The target was hydroxymyristoyl-ACP dehydratase from Bacteroidia, possibly a single domain of it.

Target sequence: MKQPLYEGESIKKLIPQRMPIMMVDTFYDATPEEGHTGLTVAEDNFFCREGHFIEPGLIEHIAQSASAFAGYNAIAEGKETPIGFIGEVKNFKMNFLPKAGDRILTEIKIQSVVMNITLLTAEAKVDGNVAASCTMKIFIKE

Starting antibody Fv, numbered sequentially along each chain: VH: EVQLQQSGAELVKPGASVKLSCTASGFTITFKYMHWVKQRPEQGLEWIGRILPGWDYTRYDPKFQGKATITADTSSNSAYLQVSSLTSEDTAVYYCARLPYYPGEKDYWGQGTSVTVSS VL: DIQMTQTTSSLSASLGDRVTISCRASQDIDEALNWYQQKPDGTVKLLIYYTDNLESGVPSRFSGSGSGTDYSLTISNLEQEDVATYFCQQQYNLPFTFGGGTKLEIK

Backbone model:
């Protein structure tokens, strides 16, 4: 496991969300087109139901991972962290629900960026197995 | 004002290499994707690849892998395209461009560099 | 590679006309389609990004539409300065391929 670049309180530098809806706890590394994040599913997580991290939680986790990646790139380039929102989630596939205690490791890949529109793909894994994947269209607010 | 100034026309022999330059003014290329585009005589535009200079991060169309090499020098605010093993198929105008990536950005294109490969 | 096809290579029209230039992708590109204008002197600029977003400084007589695999650029009220070659480009997946171009002339 690589050492994280951001974790604990420092993840708040990358995303605007705060508890109880913070769904990313770690940012590991990035290239300009790939970012890597983590989340340990707490039993009392806002999206945890009957010991499982439900689909809305996975979608929120992926969205916040994309936000963290954009935040990291903005900081690396000396810019303000952008504010964005999901415009569309495509091809969402869920293979299983993560359980309480699971460590989710997520890869965000930028497919294209044109102006305020970012198209990305995401893959969230537990123990090397893909729990969920999708394509997202994200709009960056000016 | 933003400008991309490209190096002058090249007349080169088959089998040689050529290195084209593109110098930016009015902005710093370090965290901007710089693209290279080929246009053969009387033909359309063909995307070669791009570089993000501060990361030294390049991507190519597979057709140009091994044929084209894109580099940059942030200290001179310049991007470069090297085309190797030249053939008549490489005779073209080569453009550098900064294509829009973030909100509020405009595209900017260099004036083009003509490369003629002849025996 | 995603192939971009502009089946009309040249088009002749009169001042004031409304013209439409078509572009077809070899697969669904989710509206990630740009339009560029290349003037006879070689100058290139972006007109439309992401199907229907007009670039700043581009006259409102230019518009774009489409979805899936089929896209078009419309120029209303054709003016002499619109003499150019028009290229579509997809930015859905690398490599970001261009169409073959449509040359517009005024008769």
């Amino acid at each position: 496991m690589k050492q994280p670049l951001y974790e604990g309180e420092s993840i708040k530098k990358l995303i605007p969300q705060r508890m109880p809806i913070m769904m990313v706890d770690t940012f590991y590394d990035a290239t300009p087109e790939e970012g890597h994040t983590g989340l340990t599913v707490a039993e009392d997580n806002f999206f945890c139901r009957e010991g499982h991290f439900i689909e809305p939680g996975l979608i929120e986790h992926i969205a916040q991972s994309a936000s963290a990646f954009a935040g990291y790139n903005a900081i690396a380039e000396g810019k303000e962290t952008p504010i964005g929102f999901i415009g569309e989630v495509k091809n969402f596939k869920m293979n299983f629900l993560p359980k309480a205690g699971d460590r989710i490791l997520t890869e965000i890949k930028i497919q294209s960026v044109v102006m305020n529109i970012t198209l990305l793909t995401a893959e969230a894994k537990v123990d090397g197995n893909v729990a969920a994947s999708c394509t997202m269209k994200i709009f960056i607010k000016e | 004002e933003v400008q991309l100034q490209q190096s002058g026309a090249e007349l080169v022999k088959p089998g040689a290499s050529v290195k084209l330059s593109c110098t930016a003014s009015g902005f710093t290329i370090t965290f901007k994707y710089m693209h290279w585009v080929k246009q053969r005589p009387e033909q359309g535009l063909e995307w070669i690849g791009r570089i993000l200079p501060g990361w030294d991060y390049t991507r190519y169309d597979p057709k140009f892998q091994g044929k084209a090499t894109i580099t940059a020098d942030t200290s001179s605010n310049s991007a470069y395209l090297q085309v190797s093993s030249l053939t008549s198929e490489d005779t073209a105008v080569y453009y550098c461009a900064r294509l829009p990536y973030y909100p509020g950005e405009k595209d900017y294109w260099g004036q083009g560099t003509s490369v003629t490969v002849s025996s | 590679d995603i192939q971009m096809t502009q089946t009309t290579s040249s088009l002749s029209a009169s001042l004031g006309d409304r013209v439409t230039i078509s572009c077809r992708a070899s697969q669904d590109i989710d509206e990630a389609l740009n339009w560029y204008q290349q003037k006879p002197d070689g100058t290139v600029k972006l007109l439309i990004y992401y199907t229907d977003n007009l670039e700043s400084g581009v006259p409102s007589r230019f518009s774009g539409s489409g979805s899936g695999t089929d896209y078009s650029l419309t120029i209303s009220n054709l003016e002499q300065e619109d003499v150019a070659t028009y290229f579509c480009q997809q930015q859905y997946n690398l490599p970001f391929t261009f169409g073959g171009g449509t040359k517009l002339e005024i008769k």

All structures and binding changes here came from a computational model judging predicted interfaces, and none was measured.

The first candidate combined heavy-chain P103Y with light-chain Y50G. P103, in CDR-H3, had packed against target M115, N116, I140 and E142, while Y50, in CDR-L2, had lain against target V114, I117 and K137. If both edits were made, the model suggested, binding would probably be severely compromised. The complex could not be placed reliably, so there were no new contacts to read. Replacing a rigid proline and stripping away an aromatic ring could each have been costly, but their effects could not be separated.

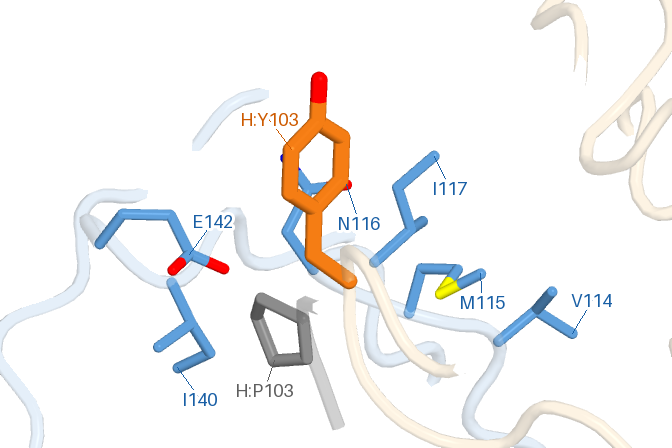
Heavy-chain P103Y, laid onto the earlier pose near target M115, N116, I140 and E142, with the old side chain gray, the new one orange and target residues blue. These views use one predicted model apiece and draw its polar contacts as dashes; only those that persist from model to model count as bonds in the text.

Next came light-chain Y92K, in CDR-L3. The tyrosine had packed on target L119 and made a backbone hydrogen bond to target Q111. In the Y92K variant, the predicted interaction was greatly weakened, and the starting design remained the incumbent. No dependable pose emerged. Lysine could in principle have made the same backbone bond, so the likelier problem was a flexible, charged side chain replacing a ring against leucine.

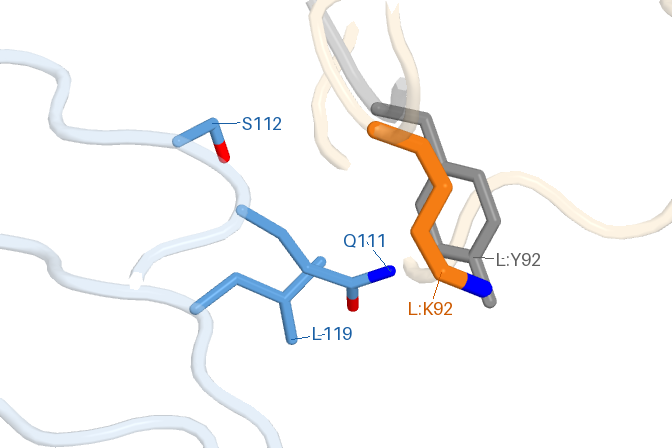
Light-chain Y92K with target Q111, S112 and L119.

Heavy-chain E105R reversed a charge in CDR-H3, where the glutamate had only grazed target M115. Per the model, the edit probably lowered affinity sharply, and it was dropped. The binding geometry was again uncertain, and so slight an original contact did not explain the loss. The glutamate may have helped shape the antibody's own loop.

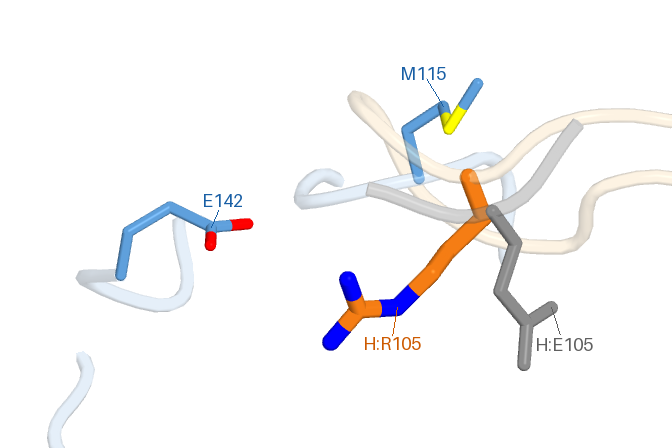
Heavy-chain E105R, laid onto the earlier pose near target M115 and E142.

Heavy-chain Y102D, also in CDR-H3, replaced a tyrosine that had only brushed target E77, K79 and M115. The edit raised predicted affinity, and this candidate became the incumbent. The aspartate itself made just a glancing contact with target M115. Elsewhere, light-chain Q91 gained a hydrogen bond to the backbone of target V113, and light-chain Y92 gained packing on target Q111. Removing an underused ring may have let the Fv settle more closely, and a negative charge may have suited nearby target K79.

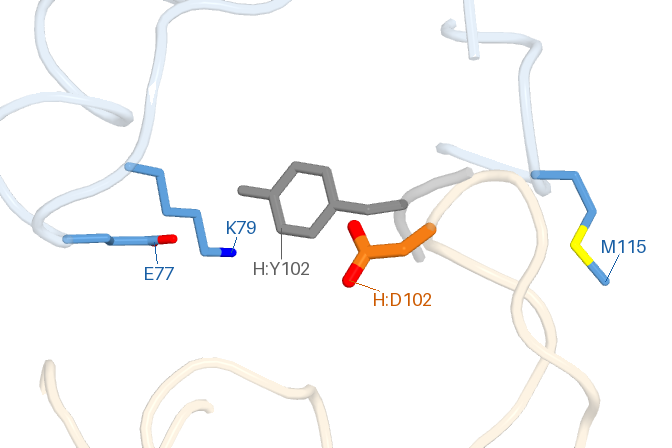
Heavy-chain Y102D with target E77, K79 and M115.

Heavy-chain Y33W altered a CDR-H1 tyrosine that had hydrogen-bonded to target E33. The prediction was that binding would improve if this edit were made, so it joined Y102D in the incumbent. The tryptophan gave up the hydrogen bond but packed on both P32 and E33 in that target loop, while heavy-chain W55 picked up contacts with target T31 and N73. Broader ring packing probably outweighed one polar contact, especially as target E33 had other partners in CDR-H2.

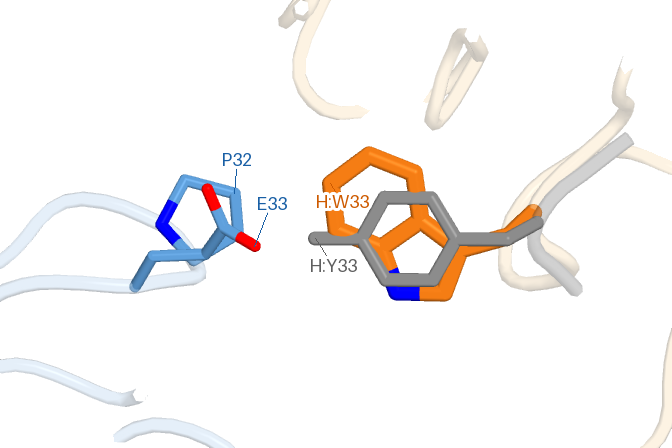
Heavy-chain Y33W with target P32 and E33.

The following candidate paired heavy-chain F31M with light-chain Y49K. F31, in CDR-H1, had rested on target E77, and the framework residue Y49 had covered target V114 and M115. In this variant, the modelled interaction was much weaker, and the incumbent stayed. The model found no trustworthy arrangement of the complex. A charge facing two hydrophobic side chains was a plausible cause, though neither edit was tested alone.

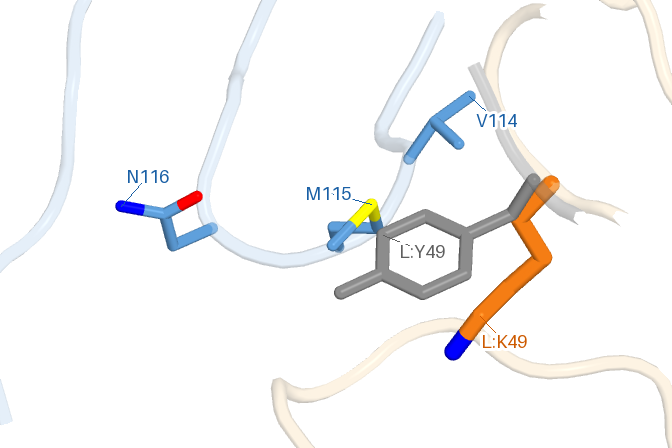
Light-chain Y49K with target V114, M115 and N116.

Heavy-chain F31W/L52K changed the same phenylalanine on target E77, along with a CDR-H2 leucine that had packed on target P32. Per the model, the pair probably boosted affinity, and both edits were carried forward. W31 kept the packing on E77, which lay in a target helix, and added a hydrogen bond to its backbone. K52 still lay against target P32 and also formed a salt bridge with target E77. Both edits seemed to retain an old contact while adding a polar one, so the gain could not be assigned to either.

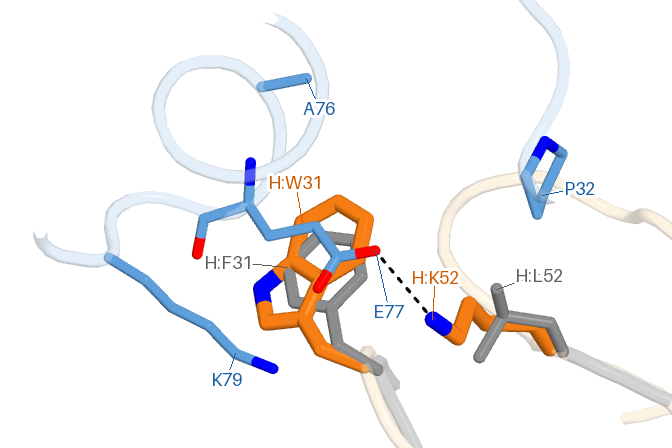
Heavy-chain F31W/L52K with target P32, A76, E77 and K79.

Heavy-chain P103Q was then tried with light-chain L94T. In the incumbent, P103 had packed on target M115 and N116, and L94, in CDR-L3, had made only marginal contact with target E33. Together the edits lowered predicted affinity and were discarded. Q103 touched the same two target residues, T94 had no consistent partner, and light-chain N93 lost its packing on target Q111. Either loop might have shifted, one for want of proline's rigidity and the other for want of leucine's bulk.

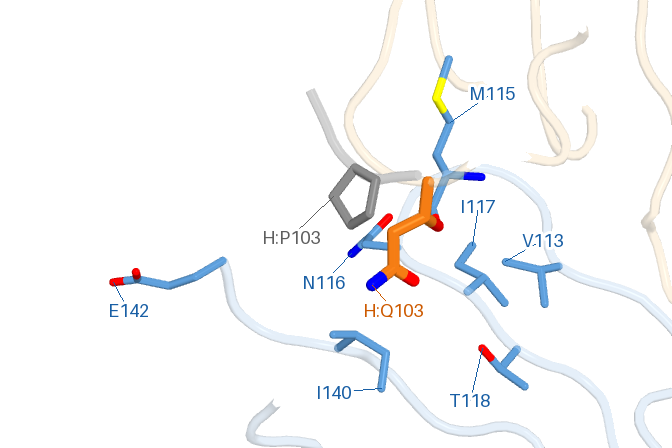
Heavy-chain P103Q with target M115, N116, I140 and E142.

Light-chain D30R, in CDR-L1, replaced an aspartate that had formed salt bridges with target K90 and K137 while sitting close to the like-charged target E88. With this edit made, binding was expected to be compromised, and the incumbent was kept. The arginine lost both bridges and placed its positive charge near target K90, and light-chain N93 again lost packing on target Q111. The two lysines apparently mattered more than the glutamate in setting which charge this patch favored.

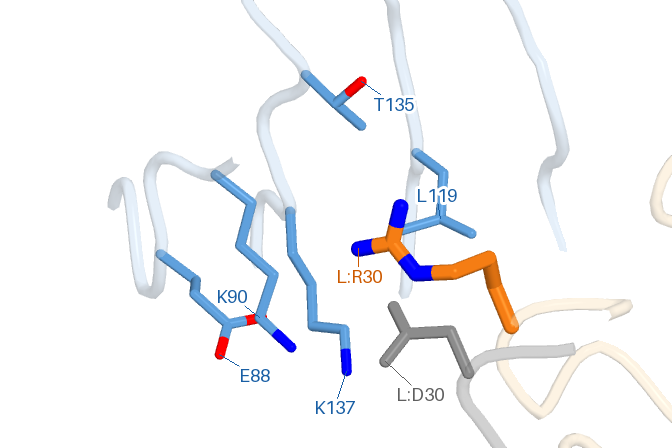
Light-chain D30R with target E88, K90 and K137.

Heavy-chain Y57R changed a CDR-H2 tyrosine that had packed across target T31, P32 and E33 and hydrogen-bonded to the last of these. In the Y57R variant, the computed interaction was weakened, so the tyrosine stayed. The arginine formed a salt bridge with target E33 but packed only on target P32. Heavy-chain R50 and R59 already paired with that glutamate, so another positive charge probably added too little to repay the lost ring.

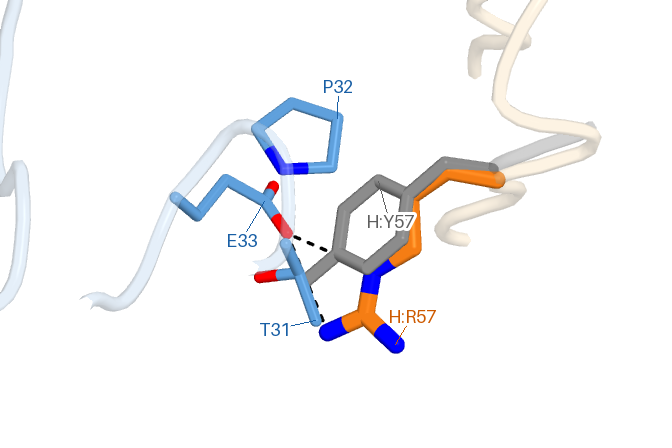
Heavy-chain Y57R with target T31, P32 and E33.

Heavy-chain W31N revisited the tryptophan that had packed on target E77 and hydrogen-bonded to its backbone. Per the model, the edit probably left affinity about the same, and the incumbent kept W31. Asparagine reproduced both contacts with a much smaller side chain. This suggested that a large ring was dispensable here, at least when the hydrogen bond was retained.

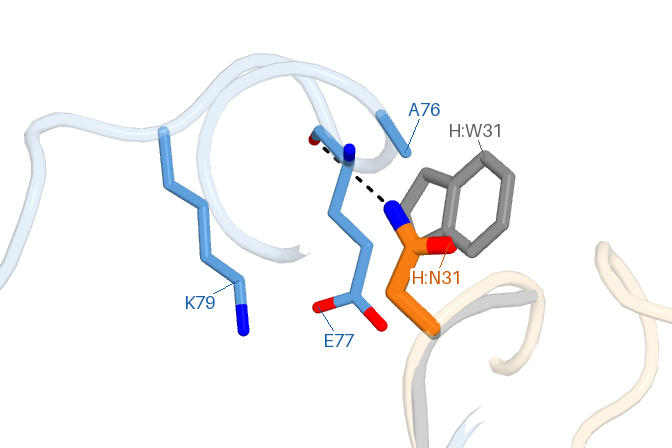
Heavy-chain W31N with target A76, E77 and K79.

Light-chain N93L, in CDR-L3, replaced an asparagine that had both packed on target Q111 and hydrogen-bonded to it. The edit left predicted affinity essentially unchanged and was not adopted. Leucine kept the packing without the hydrogen bond. That bond may have been worth little, or the extra nonpolar surface may have offset its loss.

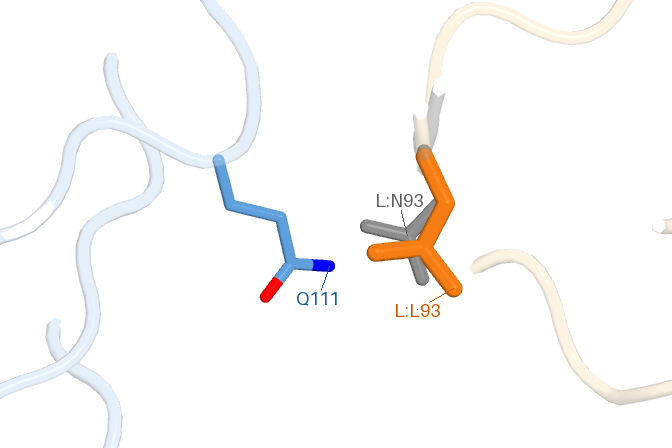
Light-chain N93L with target Q111.

Light-chain Q91F altered a CDR-L3 glutamine lying along a target strand. It had made a backbone hydrogen bond to target S112, hydrogen-bonded to the backbone of target V113 and packed on target V114. If this edit were made, the model indicated, binding would suffer, and the incumbent stood. Phenylalanine kept the S112 bond and packed on S112 and V114, but lost the bond to V113. The backbone bond with target M115 moved from heavy-chain Y101 to P100, heavy-chain P103 lost its packing on M115, and light-chain D30 lost its bridge to target K137. The bulkier, nonpolar ring had probably nudged the wider interface out of position.

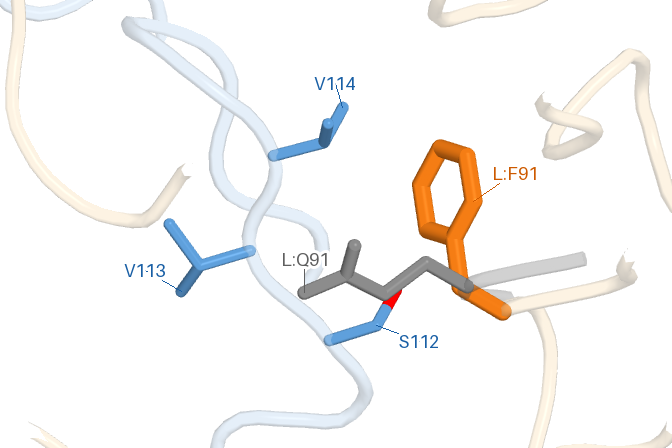
Light-chain Q91F with target S112, V113 and V114.

Another candidate joined heavy-chain Y101V to light-chain Y50I. Y101, in CDR-H3, had packed on target V113 and shared a backbone-to-backbone hydrogen bond with target M115, while Y50 had packed on target V114 and I117. In this variant, the predicted interaction was weakened, and neither edit was kept. V101 preserved the backbone bond but no longer reached target V113. I50 retained both of its contacts, and light-chain Y92 lost packing on target Q111. The smaller side chains probably covered this hydrophobic stretch less fully, though the share due to each was unknown.

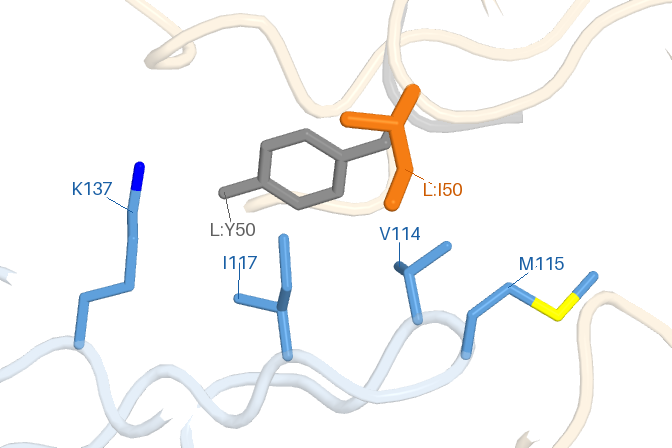
Light-chain Y50I with target V114, M115, I117 and K137.

The best design overall was heavy-chain F31W/Y33W/L52K/Y102D with the original light chain. It was predicted to bind far better than the start, and its interface was modelled with confidence. In that structure, heavy-chain D102 formed a salt bridge with target K79, and heavy-chain W55 also reached target Y72, A76 and E77.

Final sequence: VH: EVQLQQSGAELVKPGASVKLSCTASGFTITWKWMHWVKQRPEQGLEWIGRIKPGWDYTRYDPKFQGKATITADTSSNSAYLQVSSLTSEDTAVYYCARLPYDPGEKDYWGQGTSVTVSS VL: DIQMTQTTSSLSASLGDRVTISCRASQDIDEALNWYQQKPDGTVKLLIYYTDNLESGVPSRFSGSGSGTDYSLTISNLEQEDVATYFCQQQYNLPFTFGGGTKLEIK

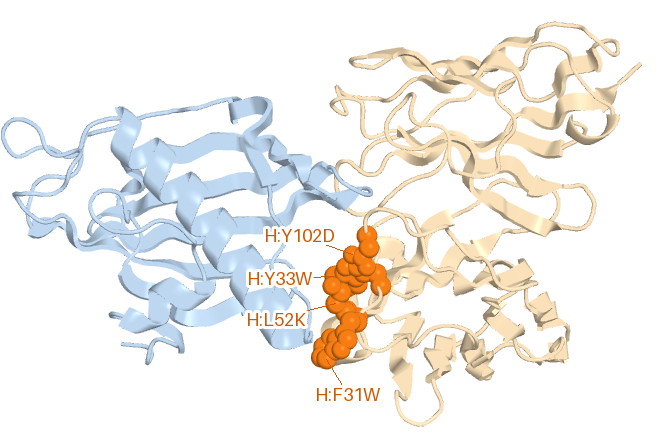
The whole final complex, with the target pale blue, the binder pale orange and the side chains that differ from the start as orange spheres.

Taken together, the predictions favored rings at heavy-chain 33, 55 and 57 around target T31 to E33, with heavy-chain R50 and R59 pairing with target E33. At target E77, they favored the combination of heavy-chain K52 and a hydrogen-bonding side chain, large or small, at heavy-chain 31. Acidic residues suited heavy-chain 102 near target K79 and light-chain 30 between target K90 and K137.

Along target Q111 to L119, the preferred design kept light-chain Q91 for its hydrogen bonds, tyrosine at light-chain 92, and either asparagine or leucine at light-chain 93. It also kept light-chain Y49 and Y50 and heavy-chain Y101 and P103, although these were only ever changed alongside other edits. The predictions argued against shrinking the rings on this stretch, putting lysine against its hydrophobic residues, trading heavy-chain Y57 for another salt bridge, or reversing the charge of light-chain D30 or heavy-chain E105.